# Editing a nanobody against an AA1-like domain-containing protein

Our target is an AA1-like domain-containing protein: MKLTYFLLPALALSAAIQERTPSESDLTLHTHDARAATLCGSGYTLDKAVPLPKGVDPDKRKATLFAYSNNGKGCVFLDNNVGKKQYMSIKVCKVGGKNCDSDTGSFSQYAGPVYVSSFACAPVTAKMGSSSSNLYVNYKNDYVFPCN

Our starting nanobody, numbered sequentially along its chain: QVQLVESGGGSVQAGGSLRLSCAASGNTVGFYRMGWFRQGPGKEREGVASILPIFGITYYTDSVKGRFTISQDNAKNTIYLQMNSLKPEDTAMYFCAGPEIVSQGGRQRVANTYWGRGTQVTVSS

Folding the sequences together gives this model.
Amino acid sequence: MKLTYFLLPALALSAAIQERTPSESDLTLHTHDARAATLCGSGYTLDKAVPLPKGVDPDKRKATLFAYSNNGKGCVFLDNNVGKKQYMSIKVCKVGGKNCDSDTGSFSQYAGPVYVSSFACAPVTAKMGSSSSNLYVNYKNDYVFPCN
Amino acid sequence: QVQLVESGGGSVQAGGSLRLSCAASGNTVGFYRMGWFRQGPGKEREGVASILPIFGITYYTDSVKGRFTISQDNAKNTIYLQMNSLKPEDTAMYFCAGPEIVSQGGRQRVANTYWGRGTQVTVSS
Repeated sequence: MKLTYFLLPALALSAAIQERTPSESDLTLHTHDARAATLCGSGYTLDKAVPLPKGVDPDKRKATLFAYSNNGKGCVFLDNNVGKKQYMSIKVCKVGGKNCDSDTGSFSQYAGPVYVSSFACAPVTAKMGSSSSNLYVNYKNDYVFPCN
Repeated sequence: QVQLVESGGGSVQAGGSLRLSCAASGNTVGFYRMGWFRQGPGKEREGVASILPIFGITYYTDSVKGRFTISQDNAKNTIYLQMNSLKPEDTAMYFCAGPEIVSQGGRQRVANTYWGRGTQVTVSS
């Protein structure tokens, strides 16, 4: 089965919508049209989609972390499933927390995309909440991308 | 220029069903998300359902979960809203929406949201 972003100057709303069905680890990429709407740009292919926060019912998932790669380069962004402006932060660094790229703000659609020049063991941080001090997503993982 | 055209609205008794369509034309390649919004009499516009076309991932507002289903036909650049078990409180003008993606500061951002003209749904008790 069955998945959202609009930043308008006046109506930067995605739908005020929550619903998701897939298993935590097994979002199936629908390959209907790989050229459409990829935020990471040409040459990047999807590696992983992580519903967040982890370990909760689909109705309580507020975001999806998307990770793409291109010849050793990485790209991530954080999708807003709440459908209105939320505090959101997405960050990726090279292994060891070096050379970070980040995007933080009040977004109704998504945060990012952000890029890393080498994705191996790259730490990814995703935060989302009603404010920076009231987070319902506070995620960090060194293994979003392959770590060899 | 992008145009979104809704159809399928109408009047129905409570408990009935309707299927809305939103056909997109113009340069719509790159819509990250498409969705349905509604505005009832004297109310603010609210989101109903959305879909990320590339991923097939869908979202619904709580009041419609289990009753409404959003779907897509990418070959026709069209999304649908199947509305079952309709209630009088579902009475509203229903709008389709989709964002325009642009590059800004090296990141892709939504510049504008395109809206359809709307289609009226009226549910009588």

Nothing here is measured in a lab, so every structure and every outcome is a computed prediction.

## 1. R33L/R107M/T113W

We begin with R33L/R107M/T113W, and the modelled interface deteriorates sharply. In the starting design, the binder's Arg33, in CDR1, forms a salt bridge with target Asp79. In CDR3, Arg107 pairs with target Asp101 and Asp103, and Thr113 rests on target Phe6.

The variant has no reliable pose. Leucine and methionine cannot form salt bridges, which is a plausible cause, though the bulky tryptophan may contribute. The starting design remains the template, our best so far and the basis for the next edits.

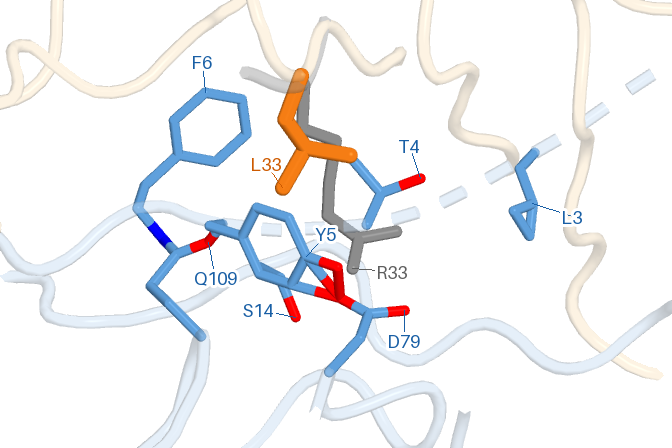
R33L, laid onto the earlier pose near target Asp79 and Gln109, with the old side chain gray, the new one orange and target residues blue. Throughout, dashed lines are the polar contacts of just the one model drawn; the text counts only contacts that most of the models share.

## 2. F55Y/I57L/N112K

With F55Y/I57L/N112K, the modelled interface improves. Look at CDR2, where Phe55 sits against a hydrophobic patch of target Leu29, Leu46, Phe66 and Tyr68. Tyrosine keeps most of that packing and adds a hydrogen bond to Tyr68. Nearby, Ile57 lies on target Phe66, whereas Leu57 reaches target Leu27, Leu29 and Arg61. Position 112, in CDR3, has no consistent contact before or after.

The new hydrogen bond and broader packing could both help, but the pose also shifts, and we cannot separate the edits. All three enter the template.

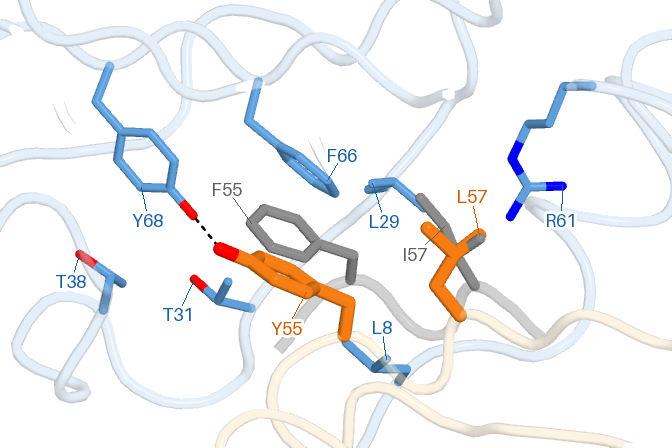
F55Y and I57L with target Leu29, Arg61, Phe66 and Tyr68.

## 3. L52K/Y55L/Q108M/R109N

Next comes L52K/Y55L/Q108M/R109N, which is computed to be strongly unfavorable. In the template's CDR2, Leu52 and Tyr55 both lean on target Phe66. In CDR3, Gln108 lies against target Leu39 and Pro113, and Arg109 pairs with target Asp103.

No dependable pose emerges, so we can only reason from chemistry. These edits put a charge beside a hydrophobic patch, remove the tyrosine's ring and hydroxyl, and give up a salt bridge. Any of those could be costly. We keep the template.

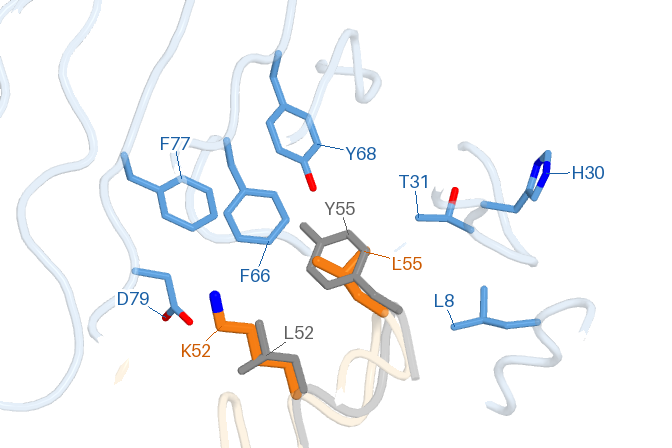
Y55L and L52K, laid onto the earlier pose near target Phe66, Tyr68 and Phe77.

## 4. L52I/P53S/R109W

For L52I/P53S/R109W, the modelled interface deteriorates badly, and the binder's placement becomes uncertain. Isoleucine changes the branching of the side chain that meets target Phe66. Pro53 has no stable contact, but serine may loosen CDR2. Tryptophan cannot replace the salt bridge between Arg109 and target Asp103.

That lost charge is a reasonable suspect, though it is not tested alone. The template stays.

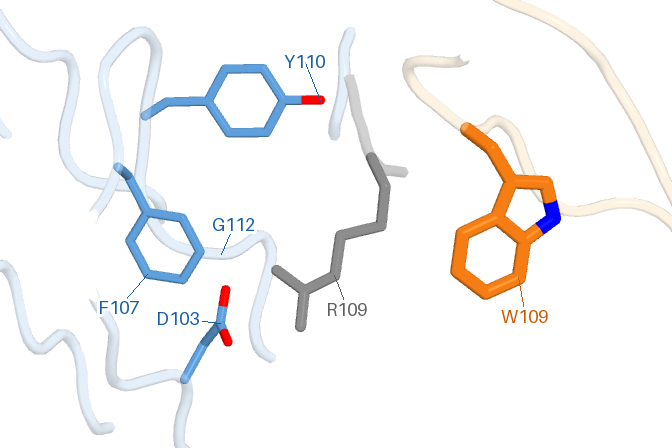
R109W, laid onto the earlier pose near target Asp103, Phe107 and Tyr110.

## 5. Q108K

Now a single edit, Q108K, and it is computed to be favorable. Like the glutamine, Lys108 lies along target Leu39 and hydrogen-bonds through its backbone to target Tyr110, although it no longer packs against target Pro113. Lysine's long carbon chain can suit a leucine neighbor.

Notice that the gains appear elsewhere. The binder's Ile54 leaves target Thr31 and forms a backbone hydrogen bond with target Asp33, while framework Asn74 bonds to the backbone of target His32. The lysine forms no salt bridge, so its benefit may be indirect. Lys108 joins the template.

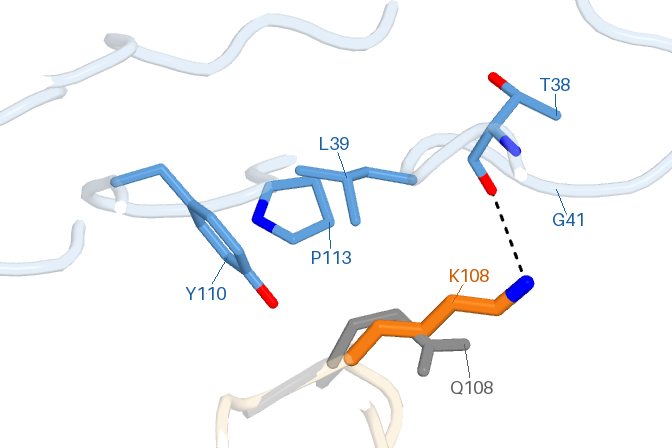
Q108K with target Thr38, Leu39, Tyr110 and Pro113.

## 6. L57V/K108R/R109K

L57V/K108R/R109K makes the modelled interface deteriorate markedly. Locally, the CDR3 swaps look harmless: Arg108 adds a hydrogen bond to the backbone of target Thr38, and Lys109 keeps the salt bridge with target Asp103.

In CDR2, however, the shorter Val57 loses target Leu27 and Leu29 and only grazes Arg61. The binder's Tyr55 also leaves Leu29, and Ile54 loses its backbone bond to target Asp33. This suggests that leucine's reach matters, though the other edits may share the blame. None is kept.

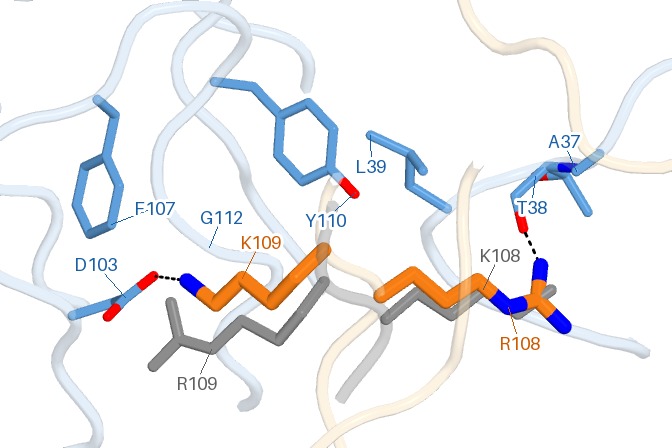
K108R and R109K with target Thr38, Leu39, Asp103 and Tyr110.

## 7. P53T/I54V

The pair P53T/I54V is computed to be highly unfavorable. Pro53 only brushes the target, but its neighbor Ile54 forms backbone hydrogen bonds with target His32 and Asp33. Val54 still rests on target Ala36, yet those bonds disappear, as does the bond from the binder's Asn74 to His32.

Why would side-chain edits break backbone bonds? Perhaps proline's rigidity and isoleucine's bulk hold CDR2 in register with this target loop. The template is unchanged.

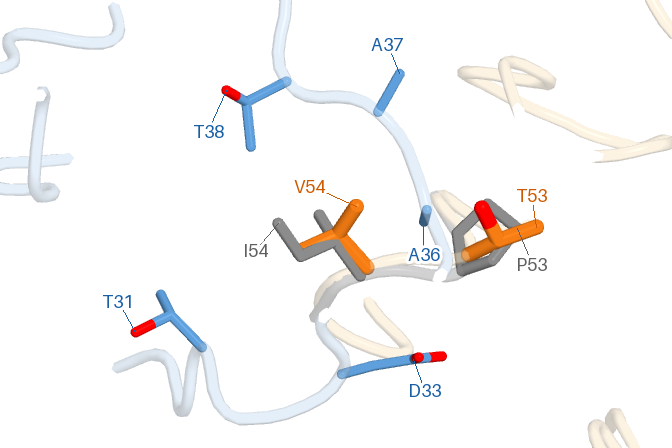
I54V and P53T with target Asp33, Ala36, Ala37 and Thr38.

## 8. L52I/Y55Q

When we try L52I/Y55Q, the modelled interface deteriorates steeply. Ile52 still touches target Phe66, and Gln55 even preserves the hydrogen bond to target Tyr68. But glutamine gives up the tyrosine's packing on target Leu29 and Leu46. The pose shifts, the binder's Leu57 leaves target Leu27, and Ile54 loses its backbone bonds.

A hydrogen bond at position 55 is apparently not enough, and the ring probably matters, although L52I could also be responsible. We stay with the template.

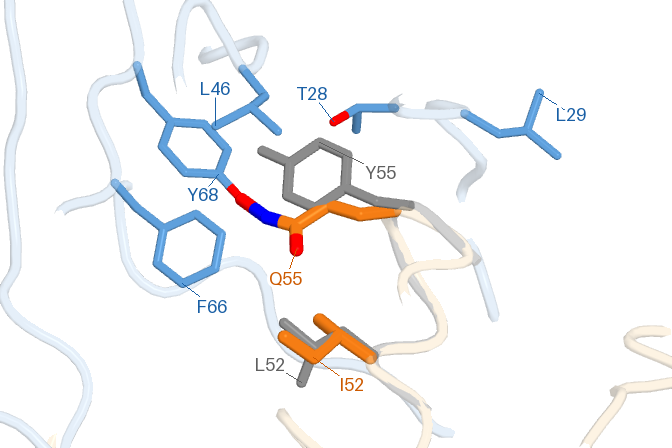
Y55Q and L52I, with the old binder laid onto the new pose, near target Leu29, Leu46, Phe66 and Tyr68.

## 9. V29S/V110P

The modelled interface improves with V29S/V110P. In CDR1, Val29 and its serine replacement both just skim the target near Arg35. In CDR3, Pro110 sits against target Gln109 and Tyr110, as the valine does.

These contacts don't explain the gain. Proline may steady the loop while still offering a nonpolar face to the target's tyrosine, but that is conjecture. Both edits go into the template.

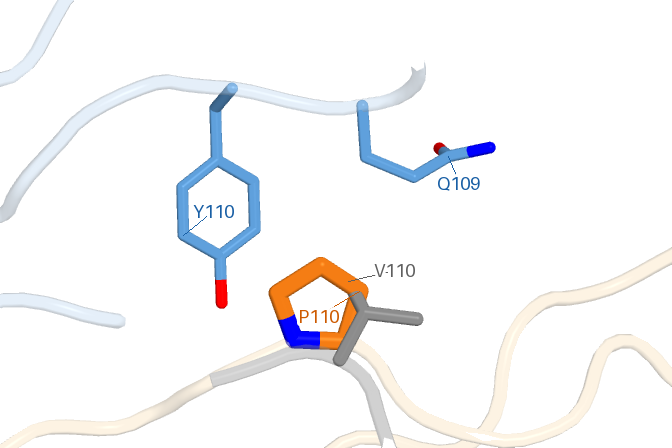
V110P with target Gln109 and Tyr110.

## 10. R107K

R107K, on its own, is computed to be very unfavorable. Arg107 forms a salt bridge with target Asp101 and a hydrogen bond to the backbone of target Pro113. Lysine makes neither and merely brushes Pro113.

Because the edit is isolated, we learn that positive charge alone does not suffice here. Arginine's longer reach and broad guanidinium group probably let it serve both partners at once. The template keeps Arg107.

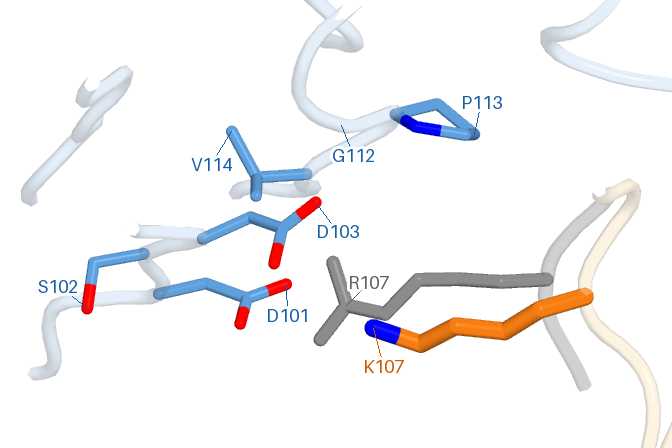
R107K with target Asp101, Asp103 and Pro113.

## 11. F31L/P53W/P99R/R107Y

With F31L/P53W/P99R/R107Y, we see the modelled interface deteriorate severely. In the template, Phe31 in CDR1 and Pro53 in CDR2 lightly touch the target around Ala36, and Pro99 in CDR3 rests on target Gln109.

The variant finds no trustworthy pose. Tyr107 cannot form a salt bridge with target Asp101, so design 10 offers one likely explanation. Replacing both prolines with large side chains may also disturb the loops. Nothing carries forward.

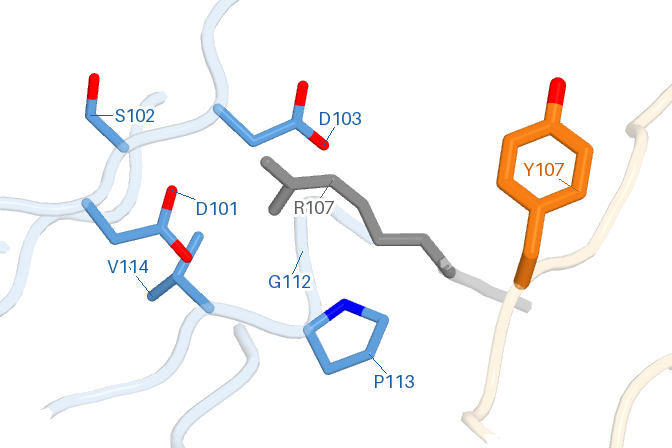
R107Y, laid onto the earlier pose near target Asp101, Asp103 and Pro113.

## 12. F31L/R33I/G56S/L57N

The combination F31L/R33I/G56S/L57N is also computed to be strongly unfavorable, with no credible pose. Isoleucine cannot reproduce Arg33's salt bridge to target Asp79 or its hydrogen bonds to target Gln109. Asn57 puts a polar amide where leucine meets target Leu27 and Leu29.

The binder's Phe31 and Gly56 make only glancing contact, so I would suspect positions 33 and 57 first, though losing glycine could strain CDR2. The template stands.

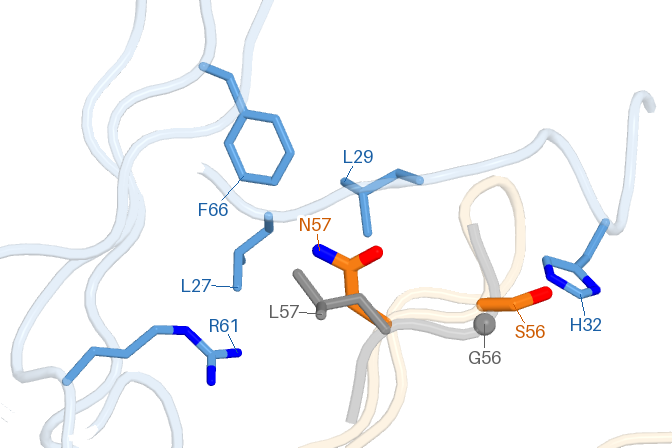
L57N and G56S, laid onto the earlier pose near target Leu27, Leu29, His32 and Arg61.

## 13. F31L/P99V/I101V/G105N

F31L/P99V/I101V/G105N is computed to be favorable. Where Phe31 only grazes the target, Leu31 forms a backbone hydrogen bond with target Ala37. In CDR3, Val99 retains the contact with target Gln109, Val101 adds target Leu39 to the existing packing on Tyr110, and position 105 still has no lasting contact. The binder's Arg109 also gains hydrogen bonds to target Tyr110 and Gly112.

Smaller side chains at 31 and 101 may let the loops settle closer, though no single edit earns the credit. Notice that F31L, also present in designs 11 and 12, is evidently tolerated in this company. All four edits enter the template.

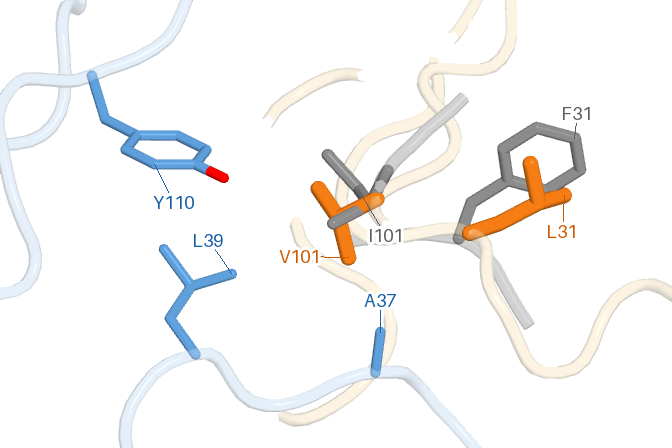
I101V and F31L with target Ala37, Leu39 and Tyr110.

## 14. Y32E/L57F/V101I/P110S

Under Y32E/L57F/V101I/P110S, the modelled interface deteriorates greatly. The template's Tyr32, in CDR1, lies against target Leu39 and Tyr110 and hydrogen-bonds to target Asp79. Glutamate removes that ring and would put a negative charge beside the aspartate.

Phe57 may also crowd target Leu27 and Leu29, while Ile101 and Ser110 undo edits from favorable designs. With no convincing pose, these remain possibilities. We retain the template.

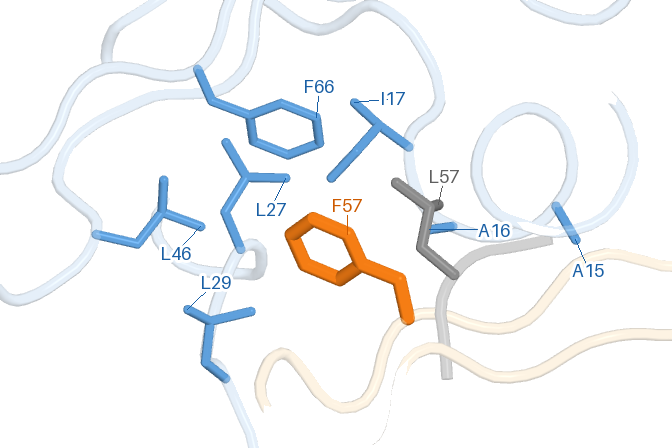
L57F with target Leu27, Leu29, Leu46 and Phe66.

## 15. Y32L/R33S/L57D/R107K

Y32L/R33S/L57D/R107K is computed to be heavily unfavorable, and its pose is unresolved. Leu32 and Ser33 lack the hydroxyl-bearing ring and the positive charge with which Tyr32 and Arg33 engage target Asp79. Asp57 would bring a charge against target Leu27 and Leu29.

Lys107, already costly by itself in an earlier template, may account for much of the loss. These edits are set aside.

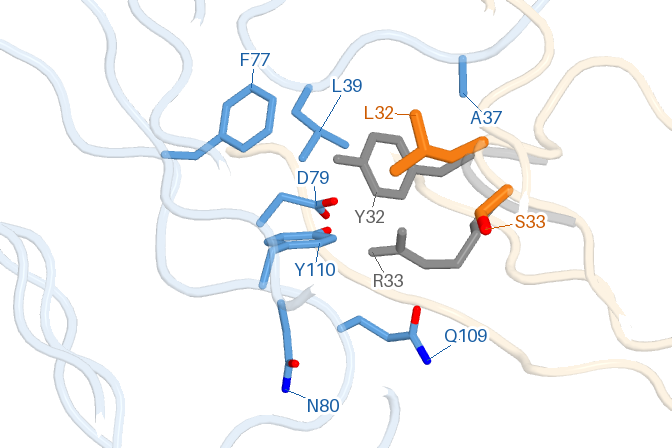
Y32L and R33S, laid onto the earlier pose near target Leu39, Asp79, Gln109 and Tyr110.

## What this target wants

The best design overall is design 13, which accumulates V29S/F31L/F55Y/I57L/P99V/I101V/G105N/Q108K/V110P/N112K. Its modelled interface is greatly improved over the start and is predicted with confidence.

Here is its sequence: QVQLVESGGGSVQAGGSLRLSCAASGNTSGLYRMGWFRQGPGKEREGVASILPIYGLTYYTDSVKGRFTISQDNAKNTIYLQMNSLKPEDTAMYFCAGVEVVSQNGRKRPAKTYWGRGTQVTVSS

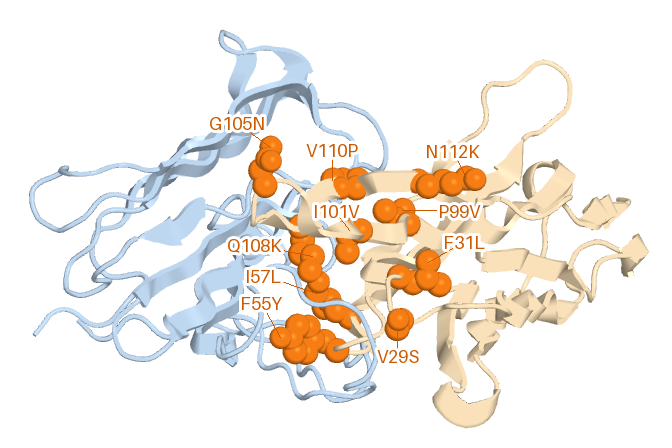
The whole final complex, with the target pale blue, the binder pale orange and the side chains that differ from the start as orange spheres.

So what do the predictions favor? First, positive side chains facing the target's aspartates: the binder's Arg33 at Asp79, Arg107 at Asp101 and Arg109 at Asp103. The evidence is cleanest at 107, where even lysine falls short.

Second, they favor a well-fitted hydrophobic CDR2, with Leu52, Tyr55 and Leu57 covering the patch around target Leu27, Leu29, Leu46 and Phe66. The tyrosine's hydroxyl reaches target Tyr68, while the binder's Pro53 and Ile54 appear to position the backbone against target His32 and Asp33.

Third, they favor close packing around target Leu39 and Tyr110, supplied by the binder's aromatic Tyr32, compact Val101 and Pro110, and long-chained Lys108.

The predictions argue against neutralizing those arginines, removing the rings at binder positions 32 and 55, or making position 57 shorter, bulkier or polar. Most of these warnings come from combined edits, so treat them as inferences that single edits would still need to test.